Side-chain edits in a minibinder against a Campylobacterales acidic periplasmic protein

The target is an acidic periplasmic protein from Campylobacterales, or possibly one domain of it. The site spans strands and loops that mix charged, aromatic and aliphatic side chains.

Target sequence: MTKFLSICSLIAMLLSGCGSDFPGQPSDVARVQQNKYPNGNLKKEIPYNKDSRIHGLKRAFYDNGQLRAEENYKNGKKDGISREYSRNGQLLEEVHFKDNRGYGDFASYYENGNMRAKGKLLGYNEDGMPEFEGNYKEYYENGTLMCDYNFDNKGKFDGVQKRYDENGALEDEENYKNGLKNGVFREYKKGEIVREEEYKNGILVAKPKN

The binder has 68 residues, forming two helices joined by an aspartate-rich loop.

Starting binder: TAREELLKGYRGLVRIVRAYDDDDDDDDDDDDSFEIARKARDLMHDFFRLYMKNYPIFEKEKKEEEEE

Here is the predicted structure of the unmutated complex.
Amino acid sequence: MTKFLSICSLIAMLLSGCGSDFPGQPSDVARVQQNKYPNGNLKKEIPYNKDSRIHGLKRAFYDNGQLRAEENYKNGKKDGISREYSRNGQLLEEVHFKDNRGYGDFASYYENGNMRAKGKLLGYNEDGMPEFEGNYKEYYENGTLMCDYNFDNKGKFDGVQKRYDENGALEDEENYKNGLKNGVFREYKKGEIVREEEYKNGILVAKPKN
Amino acid sequence: TAREELLKGYRGLVRIVRAYDDDDDDDDDDDDSFEIARKARDLMHDFFRLYMKNYPIFEKEKKEEEEE
């Protein structure tokens, strides 16, 4: 008992003596700015390094005190995970950033906690629309698959693209090679092919099936 | 074109979302504002899905050349 209590006390002293001046922040945060709502609750918490650039974990809150957003910064630029929450604490979105660019794993959720979308970001275009690489999936709120897309490393459709209805029935199957239609394109209704085309390098080579 | 109208609508949603992510302290009673931004993000998912269904080739550079 005495040795265990002494070890725990030493660990506590080391942790309190070795951490940053701002708990939950990197050791190179020089100051933290706090903004508050009129009701006195914390609204934003903005960390800065010694060069007065945003650095560390920036947080924003709802007026009820619940976390709304957390964003990791390195030397004035988003770098690392950014998260957004609903007023009830449900994670709604998680985006990875590198050097201010959305890059890496992306996930979004419905307020019921079900996954809404996931993919791997390359960034955002001039219109603010995301560009993905590899596999992208989106789901209906009931948890069934809505679409399953595949992209090349330049954000263009590559491989098989599929879309489904809320009951899991396939509606569309499409094939691309580096952004060009290439292979079979099918539309389904009630499990039957109602349209079928074949493309090679963007050029239609077969007519729709009746 | 229908593609241009869709992208115009999408940019409007992006502006809504970004207005509520600003560091401006003028957002004092913004729970309704955060709900508006959340609905805009929901619509952005729908727009992305619709855009990828109808315009899967990223031809933005071609369109900019046509617009002089």

All structures and binding effects here are computed, and none has been measured. Each variant is made from the best design so far and compared with it.

1. D30E is predicted to be harmless, with no gain, and is not kept. Neither acid at this loop position holds a steady target contact. Binder D22 and D23 lose a backbone hydrogen bond and a salt bridge, respectively, to target K44, at no evident cost.

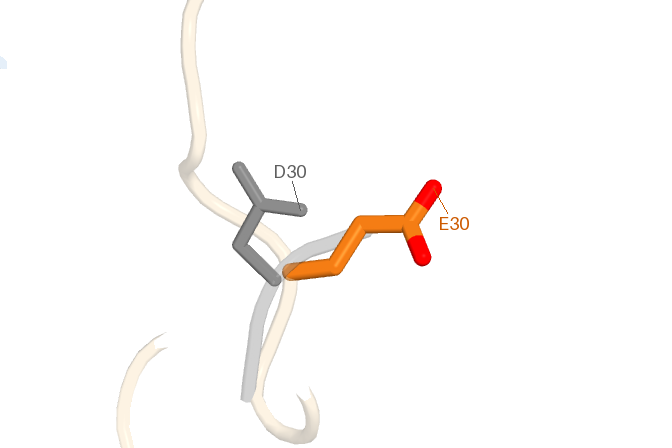
D30E, with the old side chain gray and the new one orange; target residues, blue in close-ups, are too distant to appear. Each close-up shows one of several predicted models, with close polar atoms joined by dashes; a bond that most other predictions lack is treated as absent in the text.

2. Y51W makes no predicted difference, so tyrosine stays. Either ring on helix 2 rests against target M129, and the larger indole finds no additional partner.

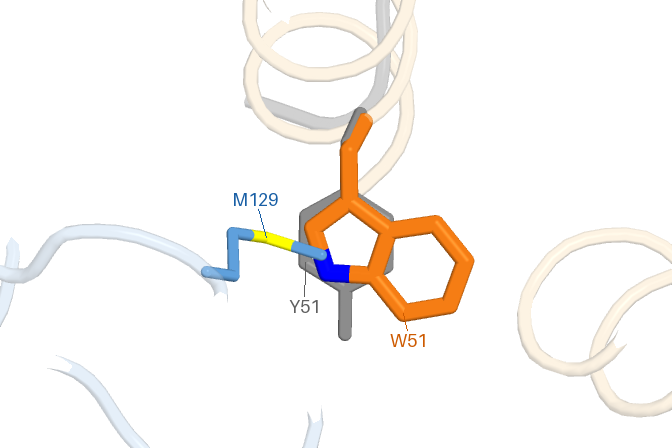
Y51W beside target M129.

3. K60I comes out neutral and is dropped. This helix 2 position has no lasting contact with the target, whether charged or hydrophobic.

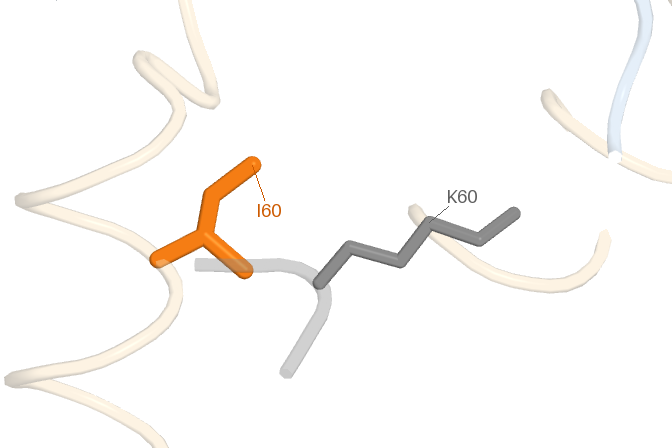
K60I, with the old binder overlaid on the new pose and no target residue in range.

4. D23V is predicted to be harmless but is not carried forward. The loop aspartate forms salt bridges with target K44 and K58. Valine gives up both, moves its backbone hydrogen bond from K44 to K58 and leans on target Y73. Binder D29 now pairs with K44, which may compensate.

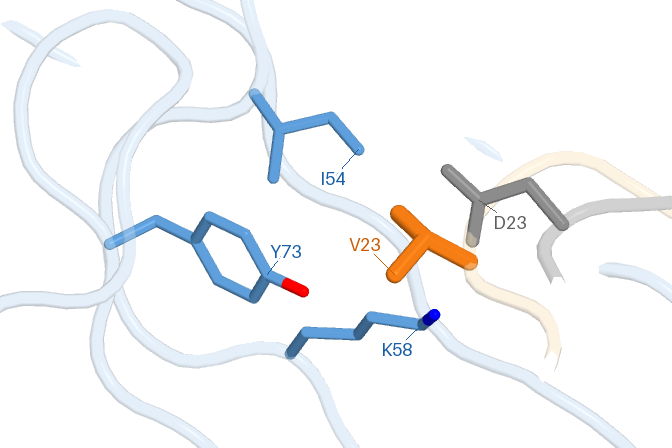
D23V near target I54, K58 and Y73, with the old binder overlaid.

5. R11M leaves predicted binding about the same, and arginine stays. On helix 1, methionine still lies against target D127 but cannot form arginine's salt bridge with it, suggesting that this charge pair is dispensable.

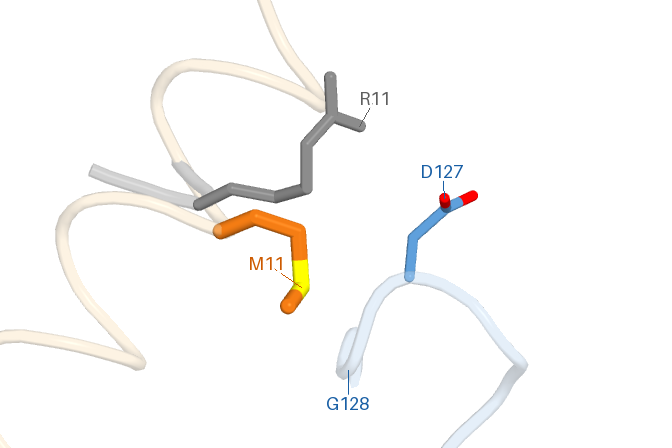
R11M beside target D127 and G128.

6. E64K is computed to be harmless and is set aside. Neither side chain, late in helix 2, steadily engages the target, which probably explains why reversing the charge matters so little.

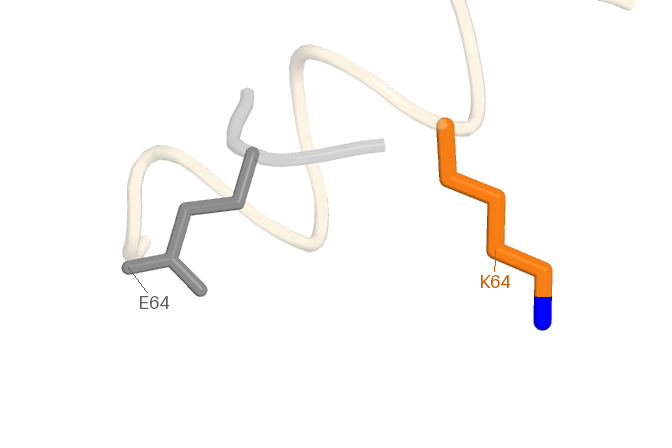
E64K, with the old binder overlaid and no target residue nearby.

7. M52V has a neutral predicted effect and is not kept. Methionine on helix 2 touches the target's aromatic Y149, F151 and F157. The shorter valine loses F151 but retains the other two, apparently enough for this hydrophobic patch.

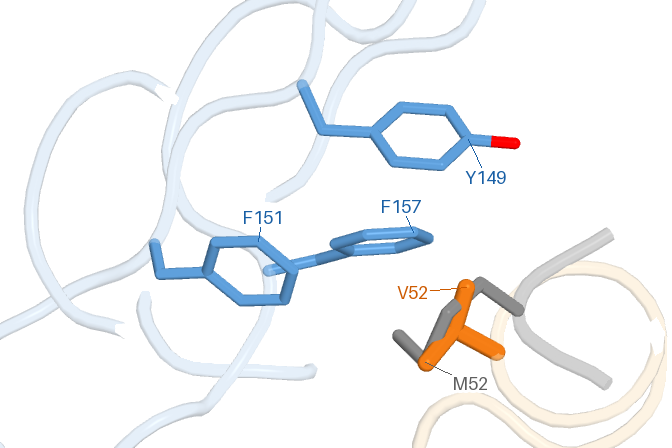
M52V with target Y149, F151 and F157.

8. For R18T the prediction is no change, so arginine remains. Neither residue on helix 1 has a stable target partner. Elsewhere, binder D29 replaces D23 in the salt bridge to target K44, hinting that the loop's acids can stand in for one another.

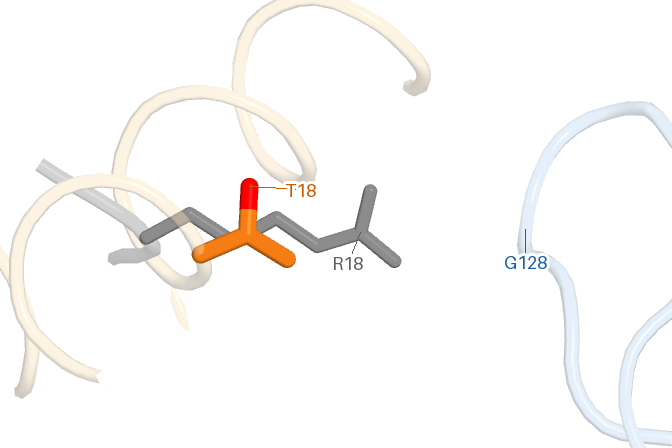
R18T near target G128.

9. D28V is predicted to be harmless, without earning a place. The loop aspartate sits against target P38, whereas valine only grazes target K43, so the added hydrophobic surface finds little to cover.

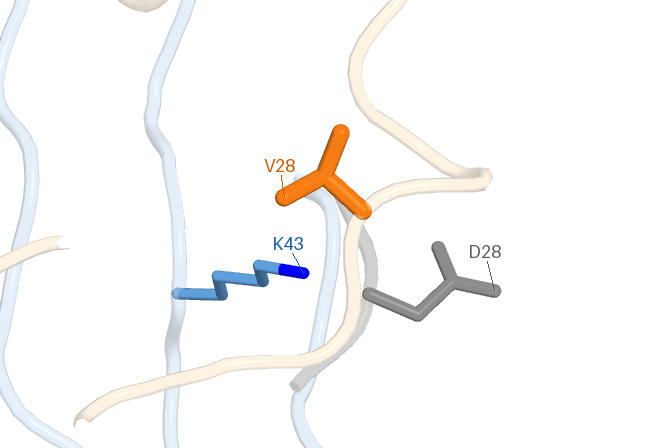
D28V near target K43, with the old binder overlaid.

10. D23A also comes out harmless and is not adopted. Alanine retains the backbone hydrogen bond to target K44 but loses the salt bridges to target K44 and K58. Together with D23V, this suggests that position 23 does not need a charge.

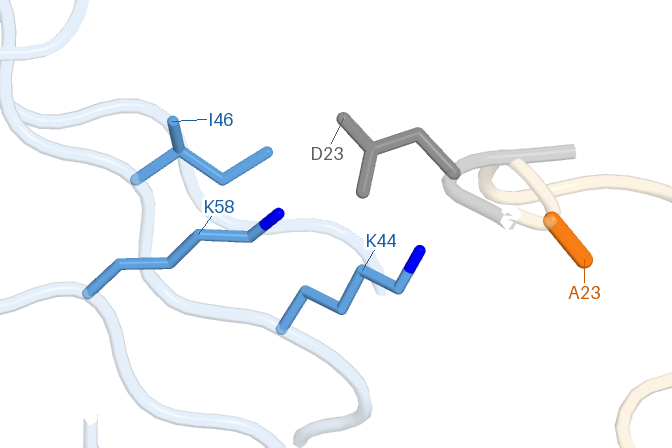
D23A with target K44, I46 and K58.

11. F48I is predicted to be harmful, and phenylalanine stays. From helix 2, its ring nestles among target M129, P130, F132 and Y136, while isoleucine reaches only Y136. The binder shifts, and its R38 loses a salt bridge to target E111. New contacts from binder M44 to target P130 and binder H45 to target E138 do not make up the difference. A broad, flat ring probably fills this hydrophobic patch in a way that a shorter, branched side chain cannot.

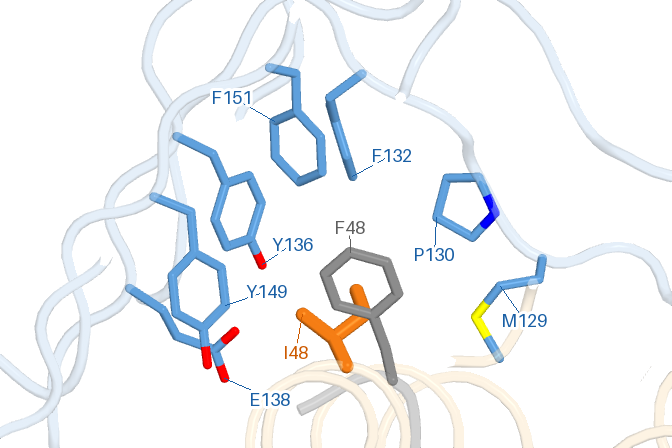
F48I among target residues including M129, P130, F132 and Y136.

12. D22E is neutral in the prediction and is dropped. The loop aspartate has a backbone hydrogen bond with target K44, while glutamate makes no steady contact. That bond again seems to contribute little.

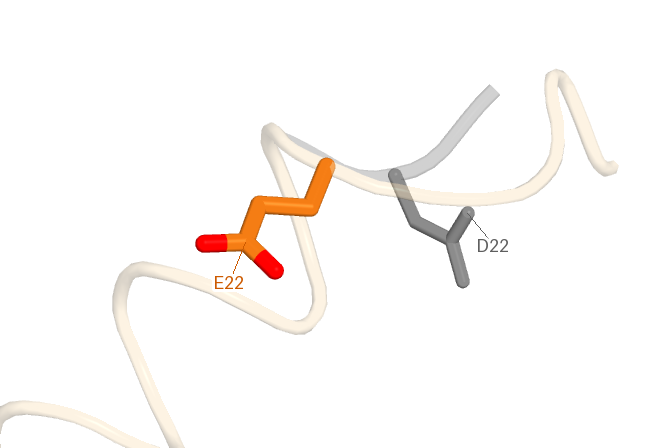
D22E, with no target residue close enough to show.

13. K60R is expected to be harmless but no better, so lysine stays. Arginine preserves the positive charge and, like lysine and isoleucine here, finds no consistent partner on the target.

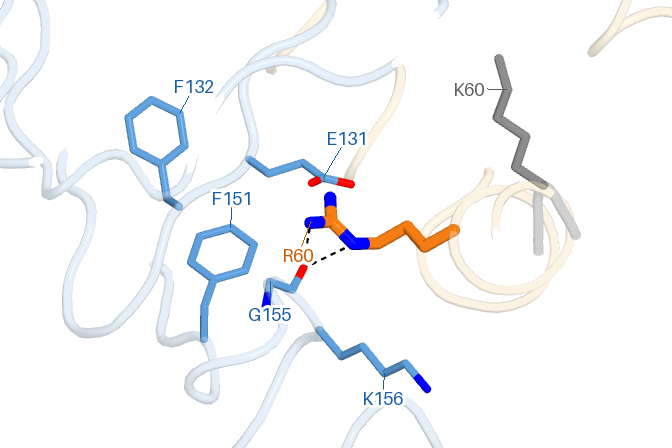
K60R with target E131, F132, F151, G155 and K156, and the old binder overlaid.

14. E64N brings no predicted change and is left behind. Asparagine, like glutamate, makes no lasting target contact. Acidic, basic and neutral side chains all fare alike here, as expected of a position facing solvent.

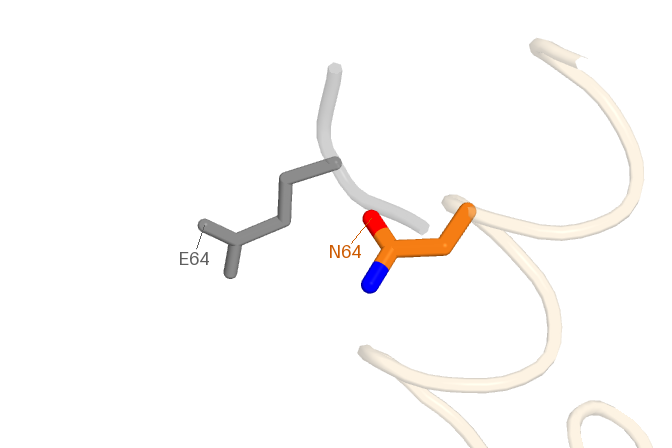
E64N, with the old binder overlaid and no target residue in range.

15. H45Y is predicted to be helpful, and this variant becomes the best design so far. On helix 2, both histidine and tyrosine hydrogen-bond to target S108 and lie against target R116. Elsewhere, binder D29 gains a salt bridge to target K43, and binder I57 meets target Y176. The longer phenol may cover the arginine better or reach the serine at a better angle, but the unchanged partners at position 45 leave the cause uncertain.

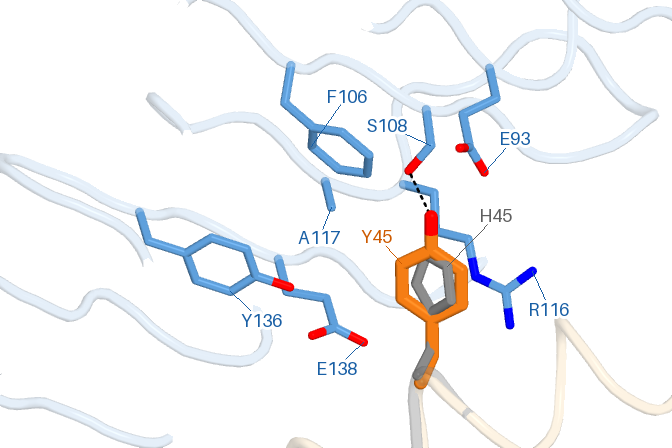
H45Y among target residues including F106, S108, R116 and E138.

16. D30E, now alongside Y45, is predicted to be harmless and again is not kept. Where aspartate has no steady partner, glutamate this time touches target Y37 and forms a salt bridge with target K43. Binder D29 stops packing against K43, so the loop may simply be trading contacts.

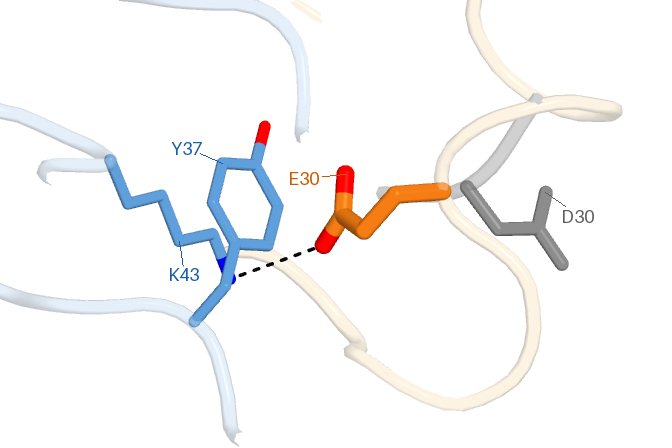
D30E beside target Y37 and K43.

17. P56D is helpful in the prediction and joins H45Y in the best design so far. Proline on helix 2 rests against target F157 and Y176. Aspartate instead lies against target K181, a compatible charge, though no salt bridge is seen. Binder Y55 takes over both aromatic partners and hydrogen-bonds to the backbone of F157, while binder I57 leaves Y176. Proline lacks the amide hydrogen a regular helix needs, so removing it may let this stretch settle with Y55 against the target.

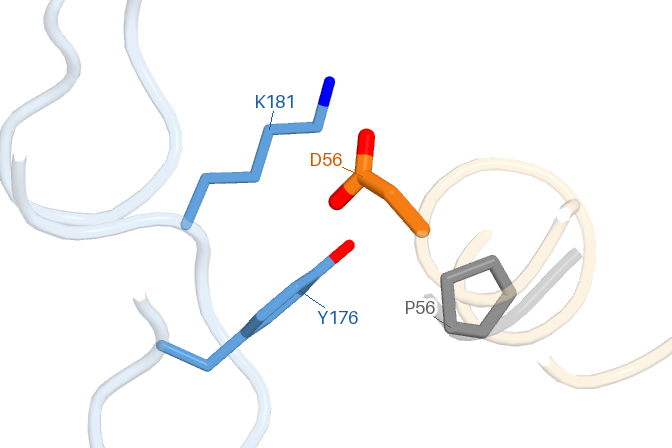
P56D near target Y176 and K181, with the old binder overlaid.

18. R3F is predicted to be harmful, so arginine is retained. Neither residue at the start of helix 1 has a steady target contact, and the contacts do not explain the loss. An exposed hydrophobic ring may suit the binder's surface less well than a charged side chain.

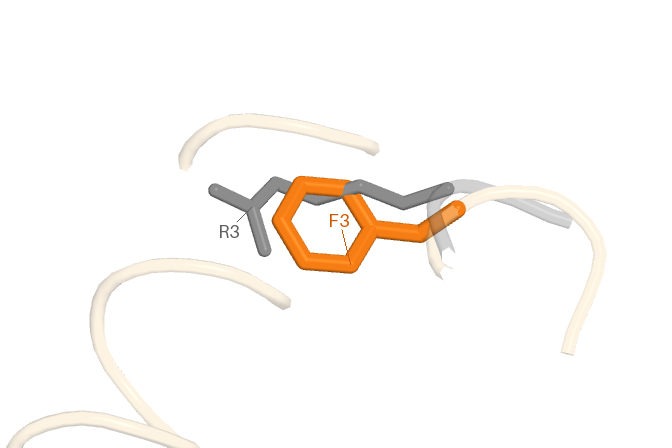
R3F, with no target residue close enough to show.

The best design overall carries H45Y and P56D. It is predicted to be far better than the starting binder, with a confidently modelled interface.

Final binder: TAREELLKGYRGLVRIVRAYDDDDDDDDDDDDSFEIARKARDLMYDFFRLYMKNYDIFEKEKKEEEEE

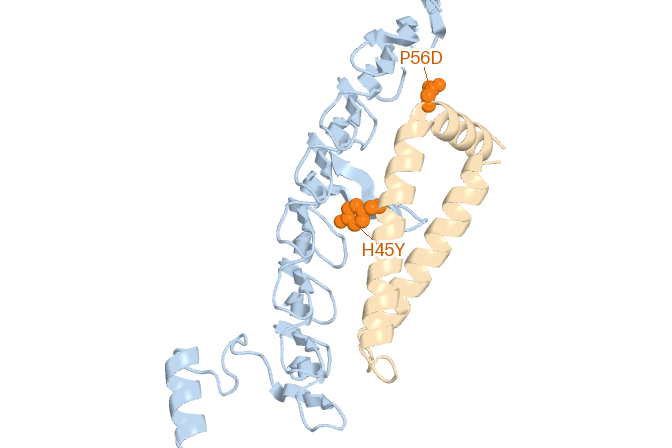
The final complex, with the target pale blue, the binder pale orange and the side chains changed by H45Y and P56D as orange spheres.

The predictions favor an interface carried mainly by helix 2, with an aromatic ring at binder position 48 against target M129, P130, F132 and Y136. They prefer tyrosine to histidine at 45, beside target S108 and R116, and aspartate to proline at 56, with binder Y55 covering target F157 and Y176. Nearby hydrophobic positions are more forgiving: 51 accepts tyrosine or tryptophan, and 52 methionine or valine.

Around this core, binder D31, R38, R41, D42 and R49 pair with target R87, E111, E84, R116 and E138, respectively. Binder F34 lies on target Y62 and R68, and binder Y10 on target D127 through M129. These charges and rings look well matched, though no variant tests them.

The predictions argue against replacing the ring at 48 with isoleucine, keeping proline at 56 or placing phenylalanine at 3. They show little to gain from the single edits tried in the acidic loop or at binder positions 11, 18, 60 and 64, even when a new salt bridge appears.